Biochemist: The target is the bacterial MmcQ protein: MNQREMLLTYAAGQYGTSPEYLWKNFPSYAVLRHNNMRAKWYALIANVPKMKLGLKEAGNVEIANFKCIPELIGALRQDKNILPAYHMNKEHWITVVLDNNFPDDELCRLMEESYRLTE

The starting design is an antibody Fv: VH: QVQLVQSGAEVKKPGSSVKVSCKASGGSVNKYPLSWVRQAPGQGLEYLGEVFIKYSVPNYNKKFKGRVTITADKSTSTAYMELSSLRSEDTAVYYCARLPRAGVRQQKLPHYWGQGTMVTVSS VL: DVVMTQSPLSLPVTLGQPASISCRSSQSLLYRNGDNGLNWFQQRPGQSPRRLIYKASNRDSGVPDRFSGSGSGTDFTLKISRVEAEDVGVYYCMQDYQFPPTFGQGTKLEIK

This is the structural model for those sequences.
């Protein structure tokens, strides 16, 4: 199971949410949002060109965007898999490269924190 | 059938810590978080926090953040709740339970409570 | 936190008569699909709590049909159509809409 599928399975099981695909031109962009009336996004999972992330390699990579407490972003960014938010407010969001090397348990913790911050 | 079995009663002095265990049996318990709720004598119910046993991901009521630590051991299907810096006000029955997950639209899910663990804090 | 307020806190009832317990939340518990994040629990003397109602109006397995829940948004009601001796205990509403879950103060049901 790749990390996109793991995160989507976790979200379905733990939050009762399914991904929304809002852009026909970007079919890999999966939005995860709350079922409450506020309906805020808590994650974005996407397949993006590595060069768009500032990586020198050719090809595409899976990413996930999560909301974070701003005070923790500096420390989180010390991990090589954690980048400034792609397409999101960099003061409140991070991007995690889903390369199967970043720990699944940490991905779930980051998504859980994002879920609680966006309630 | 899922069962939640808790460790036995404890008597503690103020300033010490207590660690209560909750062993889950029945295969699907690892898929859902276990919650901790307490009830002081003659009082109502108060939520402490939860943990996802499979991923060891805790969520705490901020009222108890800093004093409560909730952990899990996936290999034994056991969750633990540790409360530190005990005061007489912490005297209560402590329950583990599978409760509806907050902020999540309720799905049909079996509901279970442990038998409770009495923790008495006295000098 | 969402504040849950129950009334009455003490409810003496004659056997065979109806009982009604009110629960009010400080904010709406309504999800986009129309479900409400409101539960009712019963705690008999000396026992662990037991869930009666989930999603405001759905009876849990094994709960007698004399128990019913109603309401939406911020105002909810648990009704017992005919109180039996075994119904003695404390009843709690609990919201699961917003973390942390919070409980009402409890309503002690007693037989007159």
């Amino acid at each position: 199971m790749n990390q996109r599928e793991m995160l989507l399975t976790y979200a379905a099981g733990q939050y009762g949410t399914s991904p929304e695909y809002l852009w026909k031109n970007f079919p890999s962009y999966a939005v995860l949002r709350h079922n409450n009336m506020r309906a805020k996004w808590y994650a974005l999972i996407a397949n993006v060109p590595k060069m768009k992330l500032g990586l020198k390699e050719a090809g595409n990579v899976e990413i996930a965007n999560f909301k974070c407490i701003p005070e923790l972003i500096g420390a989180l960014r010390q991990d090589k898999n954690i980048l400034p938010a792609y397409h999101m407010n960099k003061e409140h969001w991070i991007t995690v490269v889903l390369d199967n090397n970043f720990p699944d348990d940490e991905l779930c913790r980051l998504m859980e924190e994002s879920y609680r911050l966006t309630e | 059938q899922v069962q939640l079995v808790q460790s036995g009663a404890e008597v503690k002095k103020p300033g010490s810590s207590v660690k209560v265990s909750c062993k889950a049996s029945g295969g699907s318990v690892n898929k859902y978080p276990l919650s901790w709720v307490r009830q002081a004598p003659g009082q109502g119910l108060e939520y402490l926090g939860e943990v996802f046993i499979k991923y060891s991901v805790p969520n705490y009521n901020k009222k108890f953040k800093g004093r409560v630590t909730i952990t899990a051991d996936k290999s034994t299907s056991t969750a633990y709740m540790e409360l530190s810096s005990l005061r007489s006000e912490d005297t209560a029955v402590y329950y583990c339970a599978r409760l509806p997950r907050a902020g999540v639209r309720q799905q049909k899910l079996p509901h279970y409570w442990g038998q409770g663990t009495m923790v008495t804090v006295s000098s | 936190d969402v504040v849950m307020t129950q009334s009455p806190l003490s409810l003496p009832v004659t056997l065979g008569q109806p009982a009604s317990i009110s629960c009010r939340s400080s904010q709406s518990l309504l999800y986009r699909n129309g479900d409400n994040g409101l539960n009712w629990f019963q705690q008999r003397p000396g026992q662990s709590p037991r869930r009666l109602i989930y999603k405001a109006s759905n009876r849990d397995s094994g709960v007698p049909d004399r128990f019913s829940g109603s309401g939406s948004g911020t105002d909810f009601t648990l009704k017992i159509s005919r109180v039996e001796a075994e119904d003695v205990g404390v009843y709690y509403c609990m919201q699961d809409y917003q973390f942390p879950p919070t409980f009402g103060q409890g309503t002690k049901l007693e037989i007159k």

How does it sit?

Structural biologist: The structures and binding effects, however plausible, are computed rather than measured. Numbering runs sequentially along each chain, and binder residues carry VH or VL.

VH lies against the target's helices, with VH Phe52 on Gln14, VH Tyr55 on Tyr10 and Cys108, and VH Asn59 and Arg101 engaging Glu112. VL Tyr31, Arg32 and Tyr97 gather around the target loop from His34 to Ala39. This design is our first parent.

Biochemist: Is the interaction likely to be reinforced by VH glutamate 50 to arginine with VL phenylalanine 99 to lysine?

Structural biologist: No, it is predicted to be severely undermined. In the parent, VH Glu50 forms a salt bridge with target Arg116, and VL Phe99 rests against that same arginine. The mutant has no reliable pose, but both new positive charges could repel Arg116.

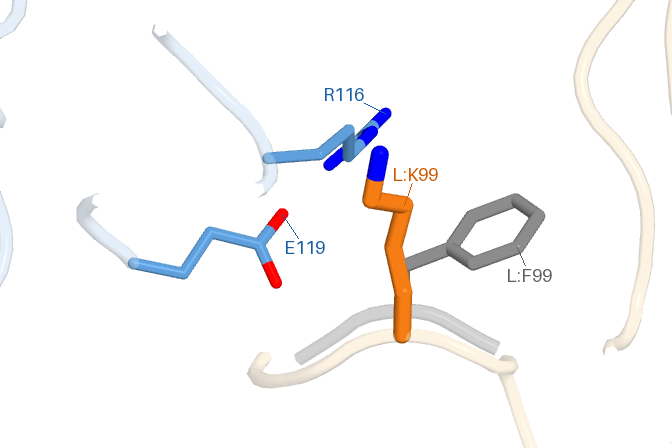
VL phenylalanine 99 to lysine, overlaid on the parent pose, with the old side chain gray, the new one orange, and target Arg116 and Glu119 blue. These views use one predicted model apiece and draw its polar contacts as dashes; the text goes by what most predictions agree on, which may be fewer bonds.

Biochemist: Can I order VH glycine 103 to aspartate with VL tyrosine 97 to proline without losing binding?

Structural biologist: No, predicted binding drops sharply. The VH Gly103 backbone hydrogen-bonds to target Tyr115, while VL Tyr97 touches Asn36 and bonds to the Met37 backbone. The new arrangement is uncertain, but aspartate may crowd the site, and proline lacks tyrosine's reach and hydroxyl.

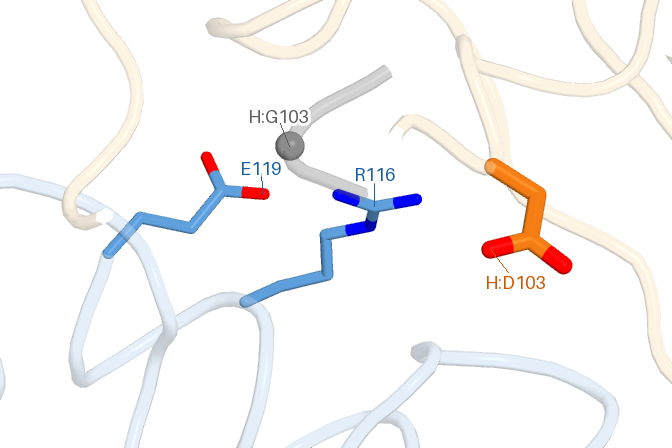
VH glycine 103 to aspartate, overlaid on the parent pose near target Arg116 and Glu119.

Biochemist: Explain what VL tyrosine 31 to threonine and VL arginine 32 to threonine do.

Structural biologist: They greatly impair modelled binding. VL Tyr31 lies against target Asn35 and Asn36, and VL Arg32 hydrogen-bonds to the backbone of His34 and Asn36. No convincing pose emerges, perhaps because threonines are too short to hold that loop.

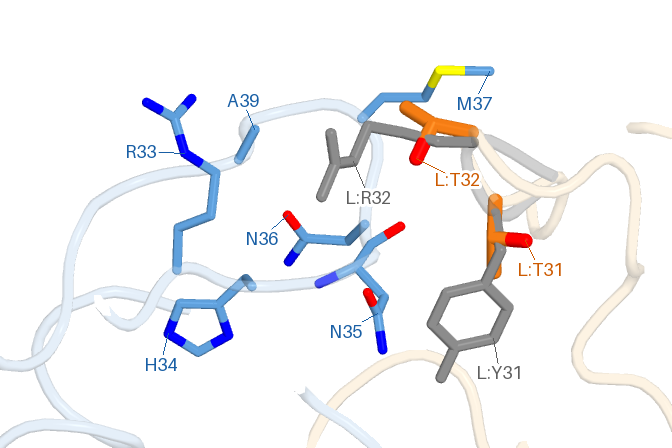
VL tyrosine 31 and arginine 32 to threonine, overlaid on the parent pose beside target Arg33 through Met37.

Biochemist: Which way does affinity move with VH arginine 101 to tyrosine and VL arginine 32 to valine?

Structural biologist: Steeply downward, in the prediction. Tyrosine cannot keep VH Arg101's salt bridge to target Glu112, and a valine side chain offers the target loop no hydrogen bonds. Either loss could matter, and the mutant cannot be placed reliably.

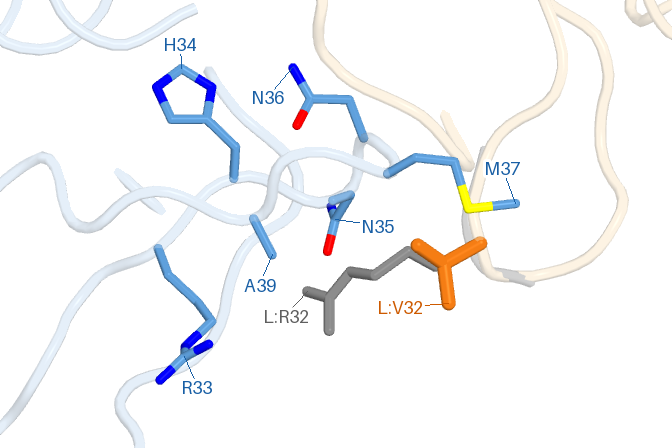
VL arginine 32 to valine, overlaid on the parent pose beside target Arg33 through Met37.

Biochemist: Are VH asparagine 59 to arginine and VH alanine 102 to proline likely to reinforce the interaction?

Structural biologist: Yes, it is predicted to strengthen, and this becomes the parent. VH Arg59 replaces a hydrogen bond to target Glu112 with a salt bridge, and the backbone bond at VH 102 moves from target Arg116 to Gly16. The pose shifts: VH Glu50 bonds to Gln14, VH Phe52 reaches Tyr10 and VH Tyr55 reaches Met6, while VH Arg101 loses Tyr15 and its bridge to Glu112. Charge pairing or a stiffer loop could be responsible.

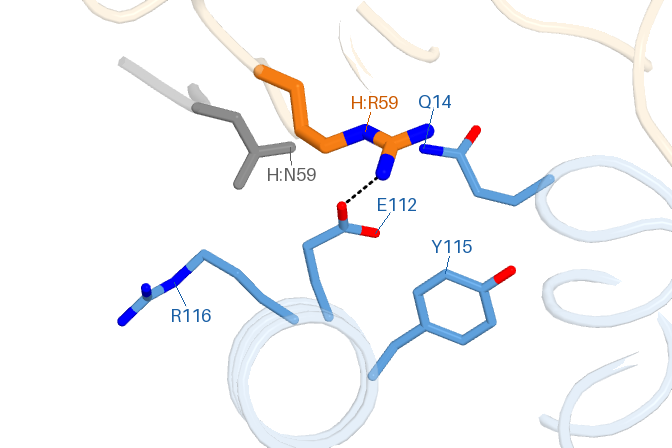
VH asparagine 59 to arginine, with target Gln14, Glu112, Tyr115 and Arg116.

Biochemist: Can I safely order VL arginine 32 to aspartate with VL tyrosine 97 to leucine?

Structural biologist: No, expect much weaker binding. In this parent, VL Arg32 also forms a salt bridge with target Glu20, which aspartate might repel. Leucine removes the ring lying on target Asn36. Without a trustworthy pose, both explanations are inferences.

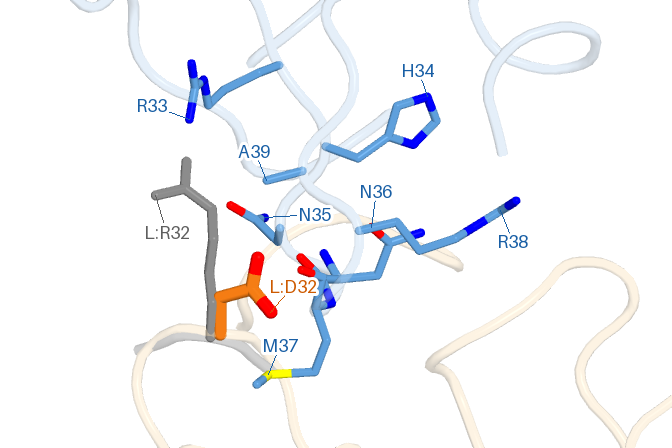
VL arginine 32 to aspartate, overlaid on the parent pose beside target Arg33 through Ala39.

Biochemist: What do VH phenylalanine 52 to tryptophan and VL arginine 32 to threonine do to binding?

Structural biologist: They are predicted to impair it badly. VH Phe52 fits against target Tyr10, Gly13 and Gln14, where tryptophan may be too bulky. Threonine again gives up arginine's reach and charge. How this mutant sits is unresolved.

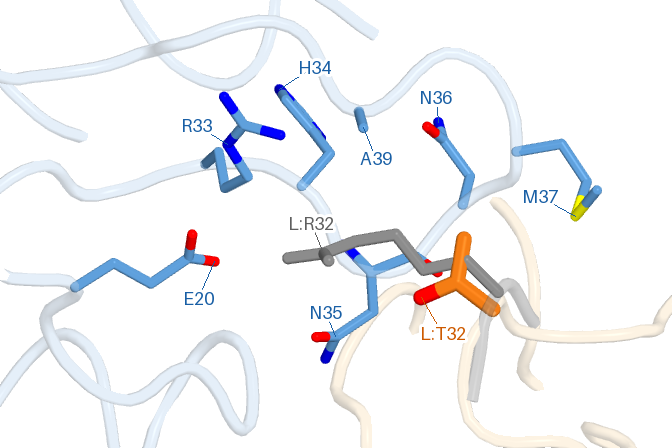
VL arginine 32 to threonine, overlaid on the parent pose near target Glu20 and Arg33 through Met37.

Biochemist: Where does affinity go with VL arginine 32 to tyrosine and VL phenylalanine 99 to asparagine?

Structural biologist: Far downward, as modelled. VL Phe99 only grazes target Glu119 in the parent, so I suspect the loss of VL Arg32, whose pairing with Glu20 tyrosine cannot reproduce. The substitutions come together, though, and yield no dependable pose.

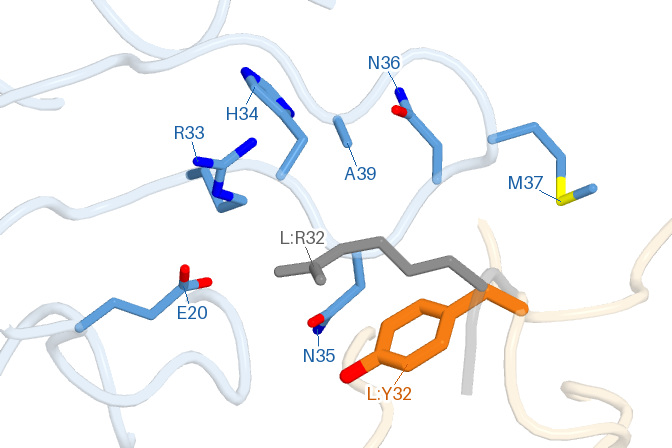
VL arginine 32 to tyrosine, with target Glu20 and Arg33 through Met37.

Biochemist: Is the interaction likely to be reinforced by VH arginine 59 to serine with VH glycine 103 to tyrosine?

Structural biologist: No, the prediction has it heavily undermined. Serine forfeits the salt bridge to target Glu112. VH Gly103 skims Gly16 and Asn35, where a large ring may not fit, though the mutant's placement is uncertain.

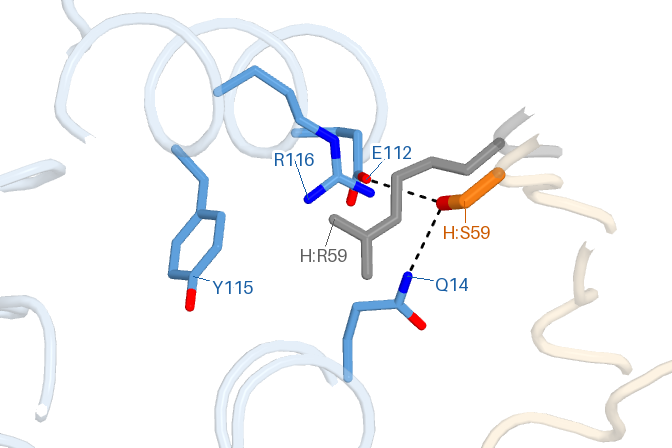
VH arginine 59 to serine, with target Gln14, Glu112, Tyr115 and Arg116.

Biochemist: Can I order VH tyrosine 32 to serine with VL arginine 32 to lysine without worrying?

Structural biologist: No, computed binding falls a long way. Serine removes the ring resting on target Gly13. Lysine keeps the charge but lacks the flat, branched group that lets arginine donate hydrogen bonds in several directions. With no settled pose, either could be the cause.

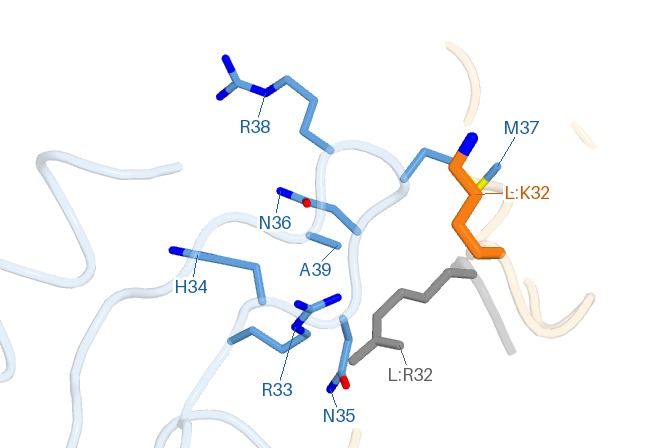
VL arginine 32 to lysine, overlaid on the parent pose beside target Arg33 through Ala39.

Biochemist: Explain the effect of VH phenylalanine 52 to leucine with VL phenylalanine 99 to leucine.

Structural biologist: They impair predicted binding. VH Leu52 keeps target Tyr10 but loses Gly13 and Gln14, and VH Glu50's hydrogen bond to Gln14 disappears. VL Leu99 brushes Glu119 just as phenylalanine does, so the looser hold around Gln14 seems the likelier cause.

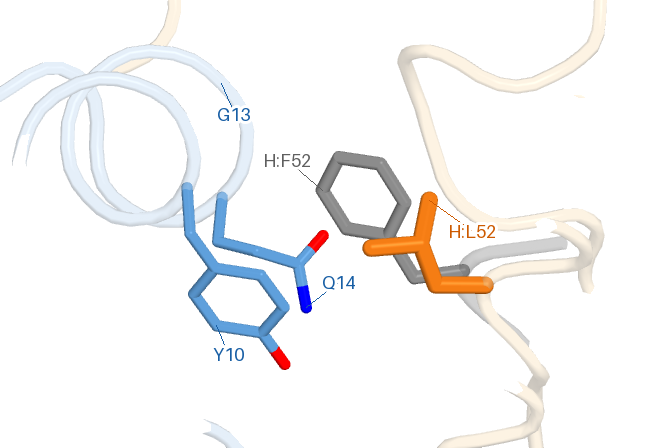
VH phenylalanine 52 to leucine, with target Tyr10, Gly13 and Gln14.

Biochemist: Which direction does affinity take with VH phenylalanine 52 to asparagine and VH valine 104 to proline?

Structural biologist: Upward, by prediction, making this the parent. VH Asn52 stays against target Tyr10 and hydrogen-bonds to Gln14, while VH Glu50 loses its own bond there. Leucine cannot offer that replacement, which may explain the contrast. VH Pro33 also settles on Gln14, and VH Tyr55 adds Asp104 and Asp105. VH Val104 has no lasting contact and proline only grazes Gly16, so any contribution from it may come through loop shape.

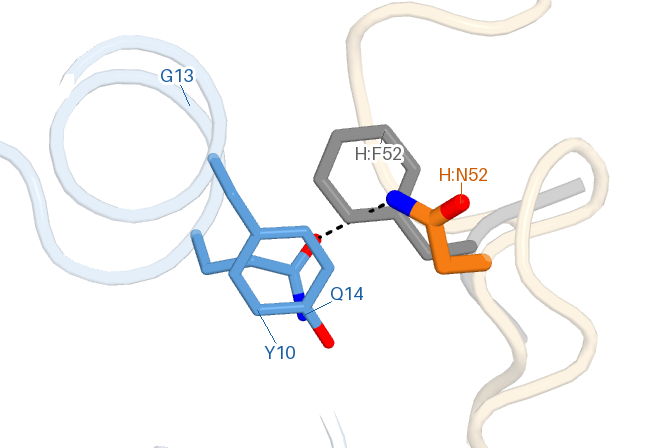
VH phenylalanine 52 to asparagine, with target Tyr10, Gly13 and Gln14.

Biochemist: Would VH tyrosine 55 to isoleucine with VL tyrosine 97 to histidine reinforce the interaction?

Structural biologist: No, it is expected to weaken. VH Tyr55 spans target Met6, Tyr10, Asp104, Asp105 and Cys108. Isoleucine keeps Asp105 and Cys108 and adds Arg109, but gives up the rest. VL His97 hardly reaches Asn36, and VH Val57 comes off Glu112. New contacts from VH Lys31 to Gln14, and from VH Asn52 and Lys54 to Tyr10, apparently do not compensate.

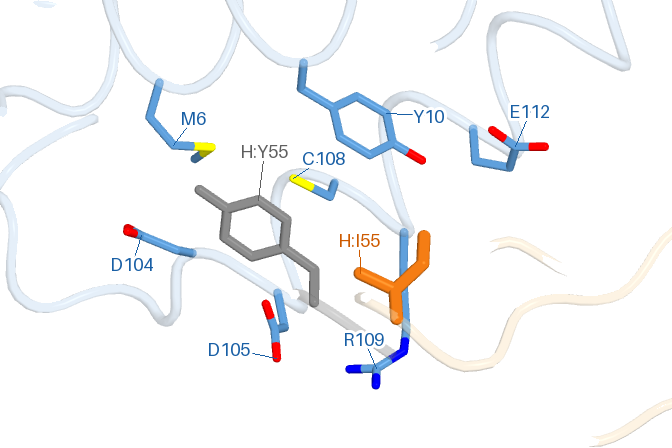
VH tyrosine 55 to isoleucine, with target Met6, Tyr10, Asp104, Asp105, Cys108 and Arg109.

Biochemist: Can I order VH glutamate 50 to glutamine with VH arginine 59 to asparagine without losing binding?

Structural biologist: Yes, predicted binding improves, and this becomes the parent. Returning to VH Asn59 trades salt bridges with target Glu112 and Glu119 for hydrogen bonds to Glu112 and Arg116. VH Gln50 lightly meets those last two, as well as Gln14, which glutamate also brushes. VH Arg101 switches its hydrogen bond from the Gln14 backbone to Tyr115, VH Pro104 meets Asn35, and VL Arg32 bonds to the Asn36 backbone.

Neutral amides may suit this patch of mixed charge. Still, VH Arg59 also appears in an improved mutant, so the preference may depend on its neighbours.

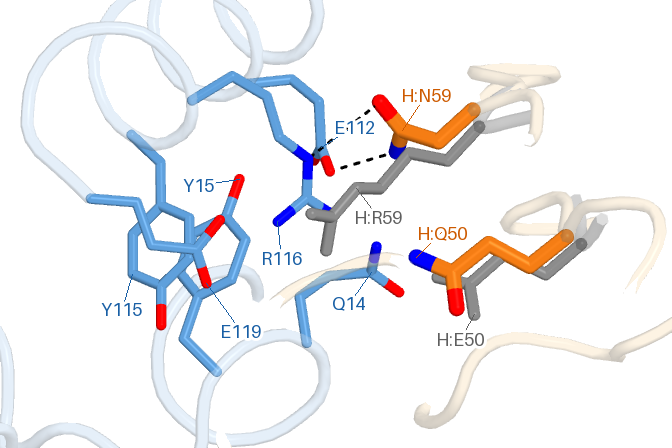
VH arginine 59 to asparagine and glutamate 50 to glutamine, with target Gln14, Glu112, Arg116 and Glu119.

Biochemist: Explain what VL arginine 32 to lysine and VL tyrosine 97 to arginine do.

Structural biologist: They severely impair modelled binding. Lysine may not reproduce VL Arg32's bonds to the target backbone at His34 and Asn36, and VL Arg97 replaces the ring on Asn36 with a flexible, charged chain. There is no credible pose to settle it.

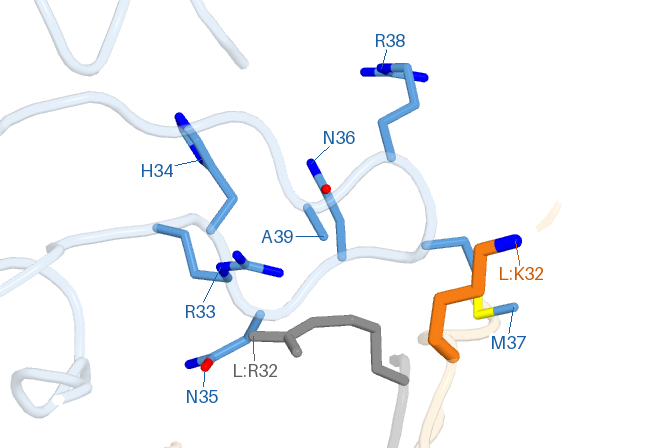
VL arginine 32 to lysine, overlaid on the parent pose beside target Arg33 through Ala39.

Biochemist: Which design ranks highest overall?

Structural biologist: The one carrying VH Gln50, Asn52, Pro102 and Pro104, with VH Asn59 and all of VL as they are at the start. It is predicted to bind far better than the starting design, and its modelled interface is confident.

Its sequence is: VH: QVQLVQSGAEVKKPGSSVKVSCKASGGSVNKYPLSWVRQAPGQGLEYLGQVNIKYSVPNYNKKFKGRVTITADKSTSTAYMELSSLRSEDTAVYYCARLPRPGPRQQKLPHYWGQGTMVTVSS VL: DVVMTQSPLSLPVTLGQPASISCRSSQSLLYRNGDNGLNWFQQRPGQSPRRLIYKASNRDSGVPDRFSGSGSGTDFTLKISRVEAEDVGVYYCMQDYQFPPTFGQGTKLEIK

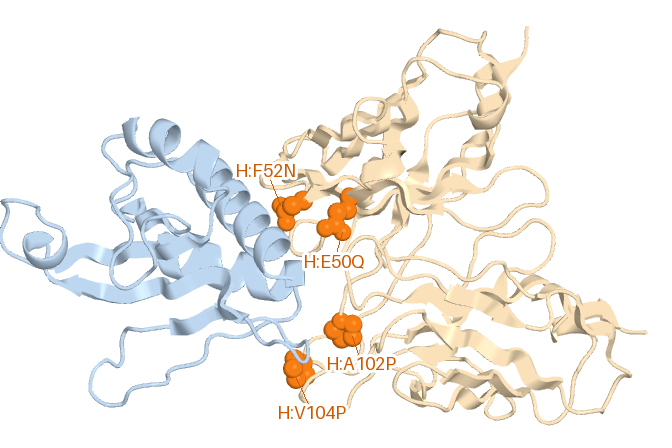
The whole final complex, with the target pale blue, the binder pale orange and side chains that differ from the start as orange spheres.

Biochemist: So what does this target want from a binder?

Structural biologist: Along the helices, the predictions favor a broad aromatic at VH 55, spanning target Tyr10 and Cys108, and a small amide at VH 52 that bonds to Gln14. They favor amides together at VH 50 and 59, facing Glu112 and Arg116, and prolines flanking VH Gly103. At the target loop, they favor VL Arg32, holding the backbone and pairing with Glu20, with VL Tyr31 and Tyr97 against Asn35 and Asn36.

They disfavor replacing VL Arg32, even with lysine, enlarging VH Gly103, giving up VH Tyr55 or VL Tyr97, and surrounding target Arg116 with added positive charge. Every mutant carries paired substitutions, so each preference at a single position remains an inference.